Substitutions in a minibinder against a nucleoside 2-deoxyribosyltransferase-like protein

The target is a bacterial nucleoside 2-deoxyribosyltransferase-like protein.

Target sequence: MPKPLIYIAAPLFNEGERALNDAIRTTLIDAADVYLRQLDGTLLAEAIERGEAPEFATKEVFRRDIEALQRCDILLIVLNGRVVDEGAAFELGVAWALGKTCVAFKNDPRQLLAIGDNPMIAQAVSASSEVLCR

Starting binder sequence: MSEEEREKLKERTKEQARELLEAIAKASGRKPIKSEEDEDTVSLIFVPEDSDESDDNIIKITLDLAKIPFYAR

A model of the two together, with the target as the first chain:
Amino acid sequence: MPKPLIYIAAPLFNEGERALNDAIRTTLIDAADVYLRQLDGTLLAEAIERGEAPEFATKEVFRRDIEALQRCDILLIVLNGRVVDEGAAFELGVAWALGKTCVAFKNDPRQLLAIGDNPMIAQAVSASSEVLCR
Amino acid sequence: MSEEEREKLKERTKEQARELLEAIAKASGRKPIKSEEDEDTVSLIFVPEDSDESDDNIIKITLDLAKIPFYAR
């Protein structure tokens, strides 16, 4: 049986965020394959740095991440931070609508709530979600 | 962070780890039989969905949480 594919939807703007994402991947890699944008995807800043026009780079980032969301079995969203990362929240919505299992991770010491107060996010990451959108 | 807050965070992280292991098992066509924990690990023990619990069918997956920031230190 092939390992399931986990898409990590997480902020990645600073070294601390990227280090957390890498640690999560390292913890999981023996049990699952992992798609992590900072390793496996296209980052907008990097595409622009390579000389791609911004509008083409934006489309490529989107296309690659959507393809990965379509392939994944599990969406893991990292909810650390004062607010949920908007890209991660979008990816969660796509994964939920595609019928993927959506699981949350939050270990932010300044916010001890497991999921937070946003009902859309809380319902999308329910472990026994019975909402069917397909 | 207080010691009480740190312990609550550890317990939440273990709960999240168990949920993720259950998702991994389900996606793999496996059923969990039991879970095990120690200070820094969460393990789930599975068999394939259509198999008995003989030693040849048992699979154990362990998540070592010690490397996750804020979990151990």

All structures and binding changes are computed rather than measured, reflecting how a structure prediction model judges each variant's interface.

What happens with Q16->G, at a binder helix residue that lies against target F105 and hydrogen-bonds to the backbone of target K106? The variant is predicted to bind more weakly than the starting design, which remains the current lead. Glycine only grazes target V103 and A104. It has no side chain to make the hydrogen bond and tends to loosen helices, and either effect could explain the loss.

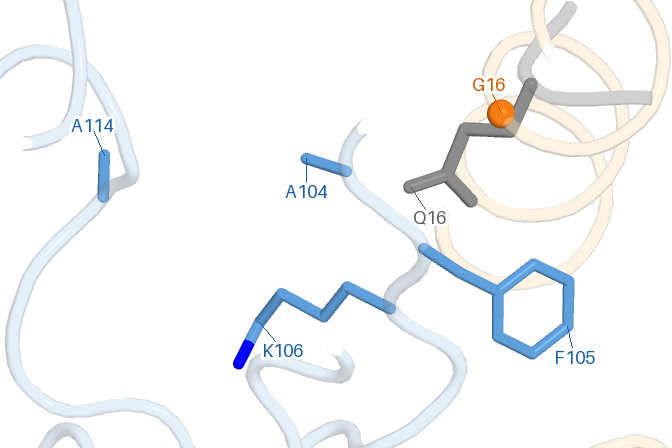
Q16->G near target A104, F105 and K106, with the old side chain in gray, the new residue in orange and target residues in blue. Throughout, dashed lines are the polar contacts of just the one model drawn; the description keeps to bonds found in a majority of the models.

Binder E19, on the helix, rests against target A127, while binder D64, on the third strand, brushes target T27. What do E19->W and D64->K do together? They bring a predicted loss. The tryptophan meets target S129, and the lysine's backbone hydrogen-bonds to target T27. These contacts do not explain the result, and neither substitution can be singled out.

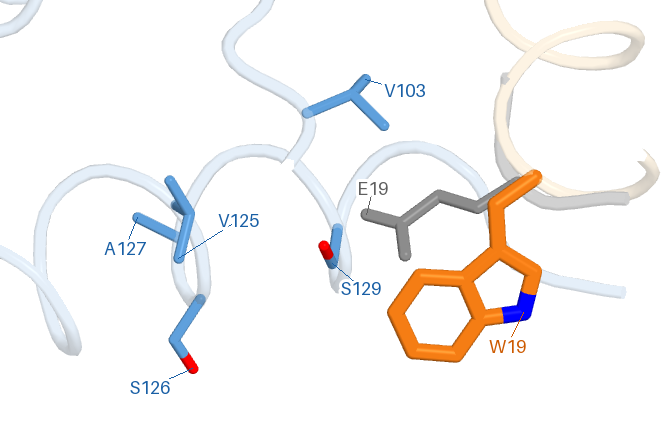
E19->W with target V103, A127 and S129.

How does A23->Y fare, enlarging a binder helix residue that touches target I74? Predicted binding is about the same, so the alanine stays. The tyrosine reaches target T101 and V103, while binder E19 loses its contact with target A127. There seems to be room for a ring, but it may only trade one set of contacts for another.

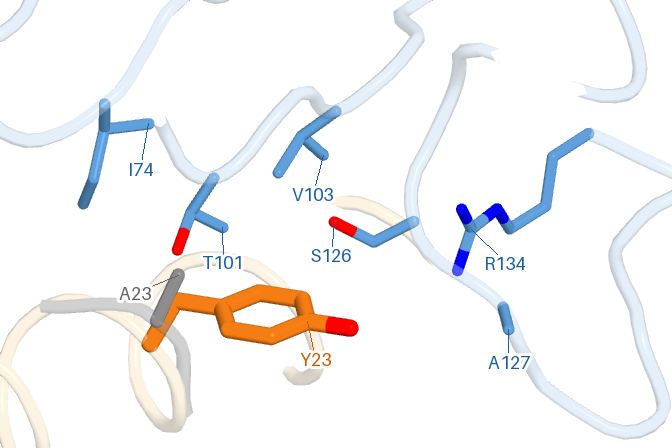
A23->Y with target I74, T101 and V103.

Binder I59, on the third strand, has no steady contact with the target. What follows from I59->D? This variant is predicted to bind more tightly and becomes the current lead. The aspartate makes no lasting contact either, and binder R12 loses its packing against target L112, so the contacts do not account for the gain. An indirect effect on the binder's fold or charge is possible.

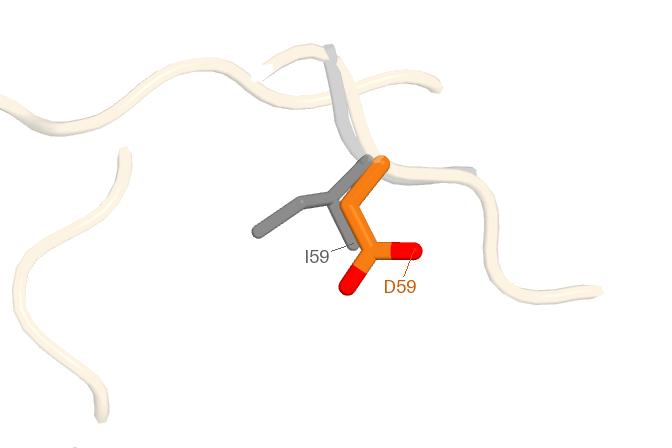
I59->D, with no target residue near enough to draw.

What about Y71->R, in a binder loop where the tyrosine skims target N80, N107, D108 and P109? The prediction hardly moves, and the current lead stands. The arginine finds no stable partner, which suggests that the ring's glancing contacts contribute little.

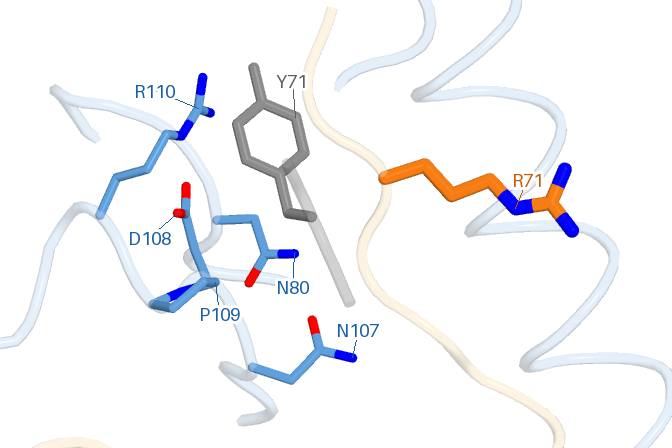
Y71->R with target N80, N107, D108 and P109.

In the same loop, binder K67 just reaches target A23. Does K67->Y change anything? Predicted binding stays level, and the substitution is set aside. The tyrosine makes the same faint contact, so this position probably lies too far out for a ring to be buried.

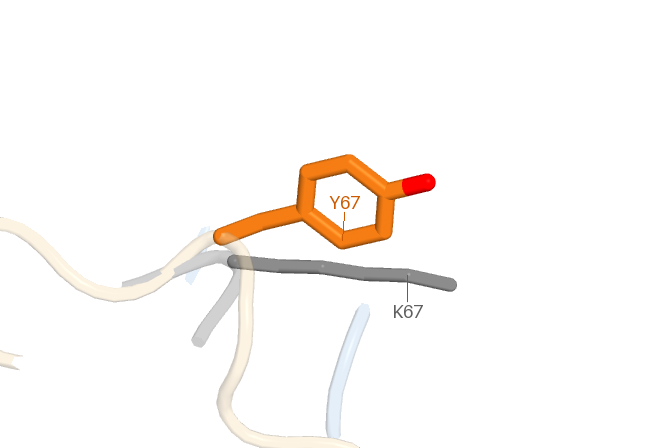
K67->Y, with no target residue within drawing range.

Binder I61, on the third strand, sits against target A31. What is the effect of I61->M? There is no clear predicted gain or loss, and isoleucine is retained. Methionine keeps the contact, and binder R12 gains a hydrogen bond to the backbone of target L112. One hydrophobic side chain apparently stands in for the other.

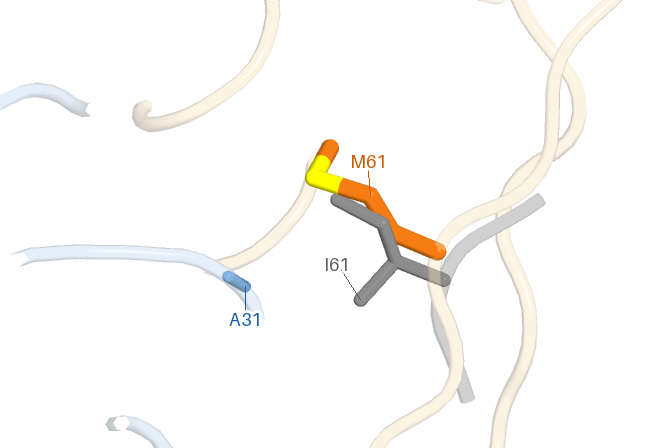
I61->M beside target A31.

Binder I24, on the helix, nestles among target P4, I6 and A31, and binder I68, in the loop, touches target I24. What comes of combining I24->Q and I68->R? The result is a large predicted loss, and the model cannot place the binder with confidence, so new contacts cannot be read. Putting polar or charged groups at two hydrophobic contacts is a plausible cause, though their shares are unknown.

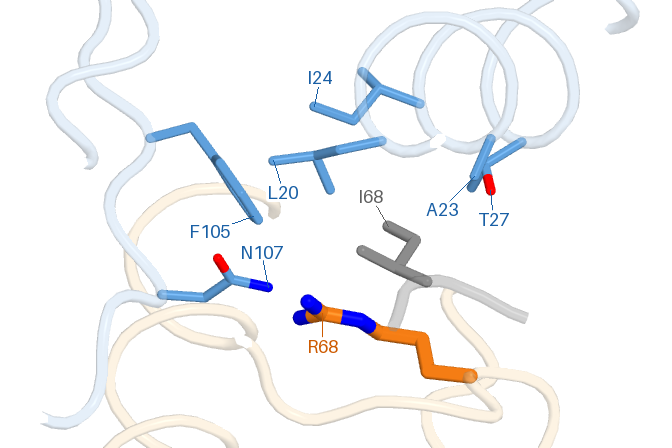
I68->R, with the variant laid onto the earlier design's pose, near target L20, A23, I24 and T27.

On the binder helix, K8 grazes target L112, and L9 lies against target N107 and P109. How does the pair K8->A and L9->Y perform? It is predicted to bind more weakly than the current lead. The alanine has no steady contact, while the tyrosine keeps both of the leucine's partners and adds hydrogen bonding to target N107, including its backbone. The contacts leave the loss unexplained, but show that added hydrogen bonds need not improve a design.

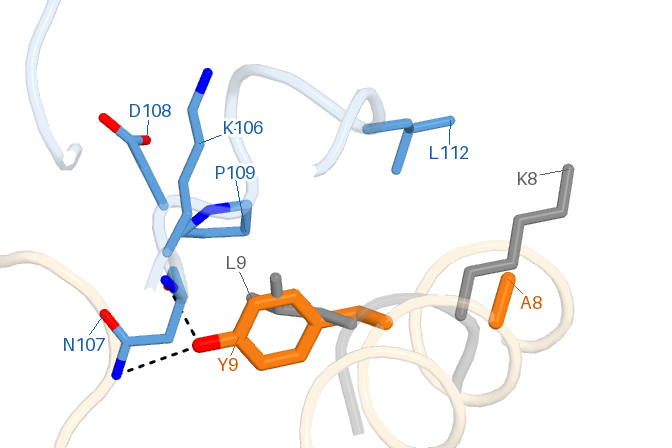
K8->A and L9->Y with target N107, P109 and L112.

What if the binder's I24, next to target P4, I6 and A31, undergoes I24->L? Predicted binding is essentially unchanged, and the current lead is kept. Leucine still meets target P4 and I6 but exchanges A31 for I74. This hydrophobic patch seems to accept either branching pattern.

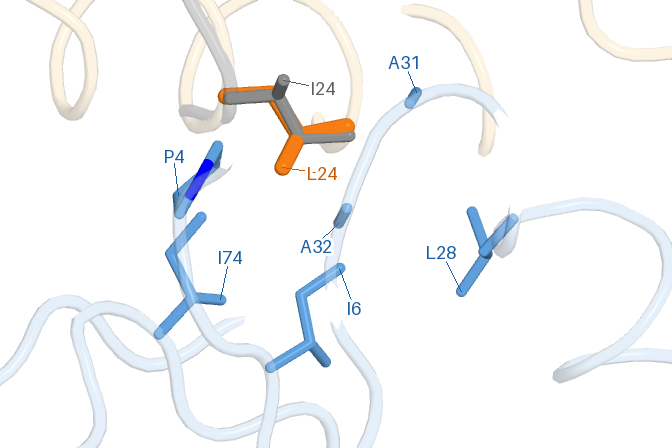
I24->L among target P4, I6, A31 and I74.

Neither binder K26, on the helix, nor binder R30, on the first strand, holds a steady contact. What do K26->M and R30->Y bring? Together they give a predicted gain, and both join D59 in the current lead. The tyrosine settles against target M1, the new methionine has no steady partner in this variant, and binder S28 gains a hydrogen bond to the backbone of target P2. Engaging the target's N-terminus may be the reason, although neither substitution is tested alone.

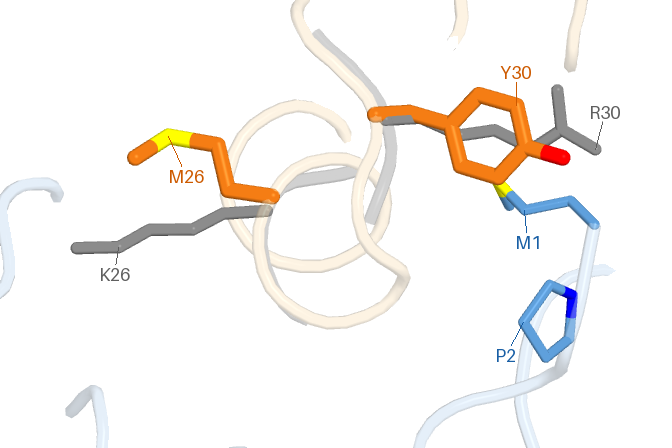
K26->M and R30->Y with target M1 and P2.

Binder F46, on the second strand, also touches target M1. Where does F46->M leave the design? The variant is predicted to bind more tightly and takes over as the current lead. Methionine has the same partner, so the contacts offer no direct explanation. Its flexible chain may fit there more easily than a rigid ring.

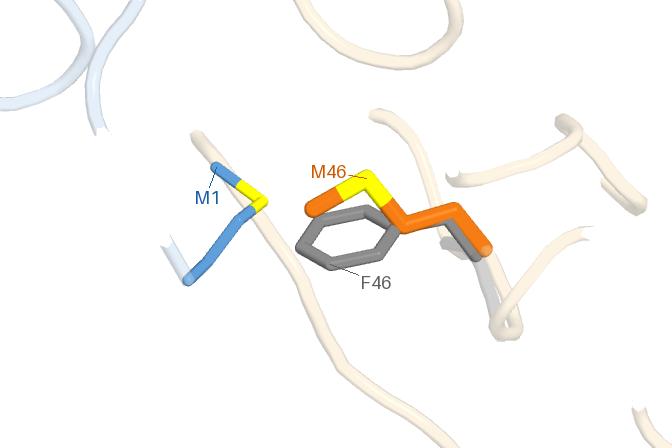
F46->M beside target M1.

In the current lead, binder R12 on the helix lightly touches target K106, D108 and L112, and binder I61 now rests against target M1. What happens with R12->L plus I61->R? Binding is predicted to be far weaker, with no reliable placement of the binder. A charge at the hydrophobic strand position could be responsible, but this pair cannot separate the two substitutions.

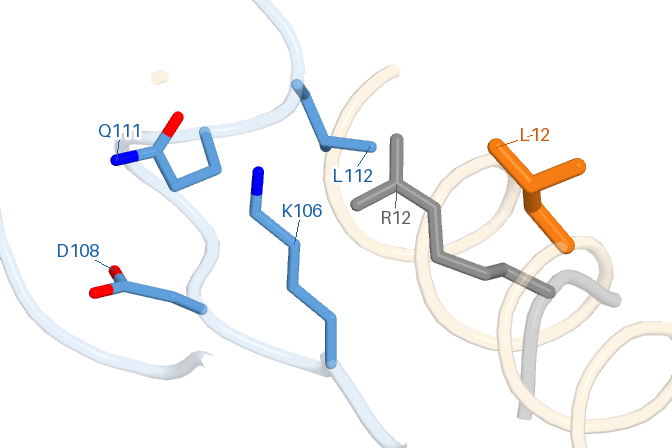
R12->L, with the variant laid onto the earlier design's pose, near target K106, D108 and L112.

What does I61->R do alone, replacing the isoleucine beside target M1? It is enough for a large predicted loss. The arginine scarcely reaches that methionine, and the binder shifts: its L63 gives up target T27 and L28 to its L65, and its P69 meets target A23. Since methionine was tolerated at position 61 in an earlier lead, the likely requirement is a nonpolar side chain.

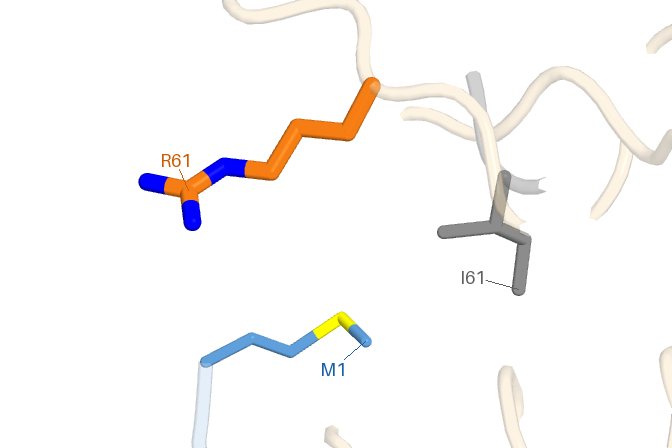
I61->R near target M1, with the old binder laid onto the new pose.

On the binder helix, E19 now brushes target L132, and A25 has no steady partner. How do E19->L and A25->G fare? Predicted binding is about even, and neither is carried forward. The leucine makes no lasting contact, and the glycine grazes target M1. Binder D59 gains packing and a hydrogen bond with target M1, and binder L9 reaches target L112, while binder Q16 loses its packing against target K106. These shifts may offset one another.

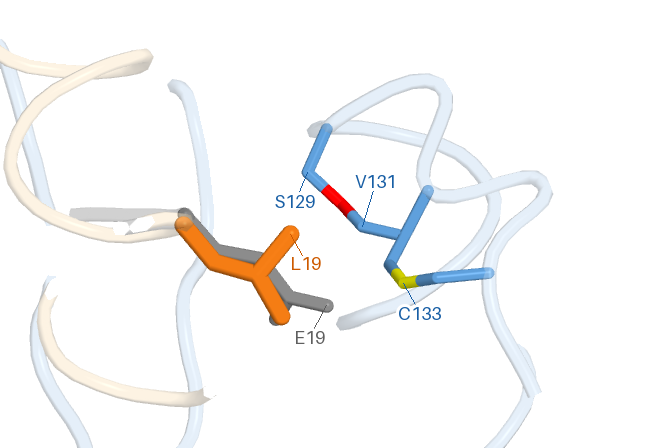
E19->L with target S129, V131 and C133.

What results from pairing R12->L with E19->L, given the arginine's light contact with target K106, D108 and L112 and the glutamate's with target L132? A predicted loss follows. Binder L12 only skims target L112, while binder L19 lies against target A127 and S128. Because E19->L was tolerated alongside A25->G, suspicion falls on removing the arginine, whose charge may suit nearby target D108. No variant isolates that change, however.

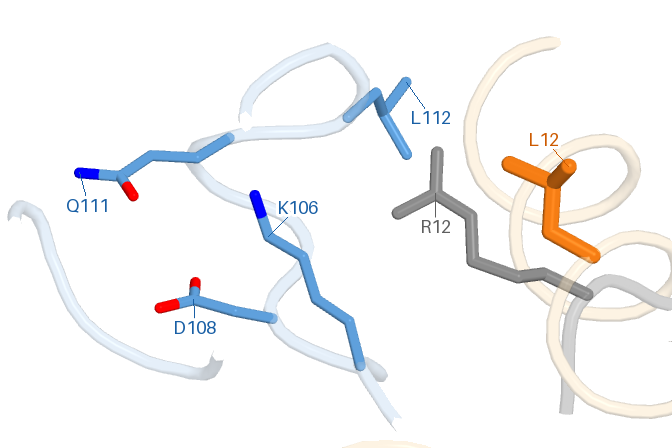
R12->L with target K106, D108, Q111 and L112.

The best design overall carries K26->M, R30->Y, F46->M and I59->D. It is predicted to bind far more tightly than the starting design, with a confidently modelled interface.

Final binder sequence: MSEEEREKLKERTKEQARELLEAIAMASGYKPIKSEEDEDTVSLIMVPEDSDESDDNIDKITLDLAKIPFYAR

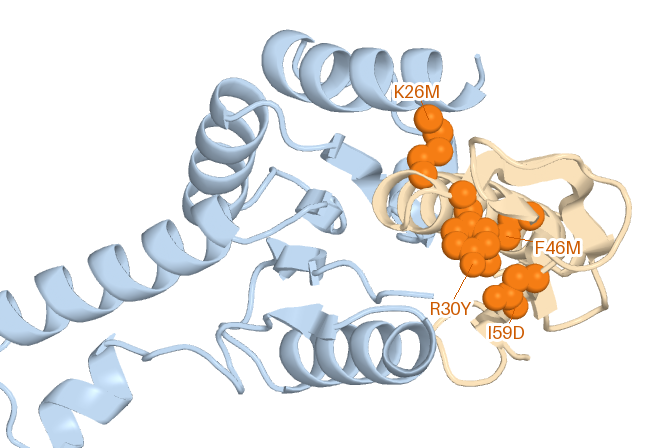
The whole final complex, with the target in pale blue, the binder in pale orange and the side chains that differ from the start as orange spheres.

The predictions favor a binder that covers this target's hydrophobic surface with nonpolar side chains. On the binder helix, L20 meets target L28, L76 and V103, while binder A23 and A27 meet target I74. Binder position 24 takes isoleucine or leucine against target P4 and I6. Binder L63 and I68 cover the target helix from A23 to L28, and binder L9 and F70 lie against target N107 and P109. Several of these positions were never varied, so their roles rest on the modelled structure. Polar anchoring comes from binder Q16, bonded to the backbone of target K106, and from the backbone of binder P69, bonded to target N107.

Around target M1, the predictions favor a largely nonpolar cluster of binder Y30, M46 and I61. They also favor aspartate at binder position 59, for unclear reasons, and the final model places binder M26, introduced together with Y30, against target L132. They disfavor glycine at binder position 16 and, strongly, arginine at 61 or glutamine at 24 combined with arginine at 68. More tentatively, they favor keeping binder R12, and they show no benefit from the aromatic residues tried at binder positions 9, 19, 23 and 67.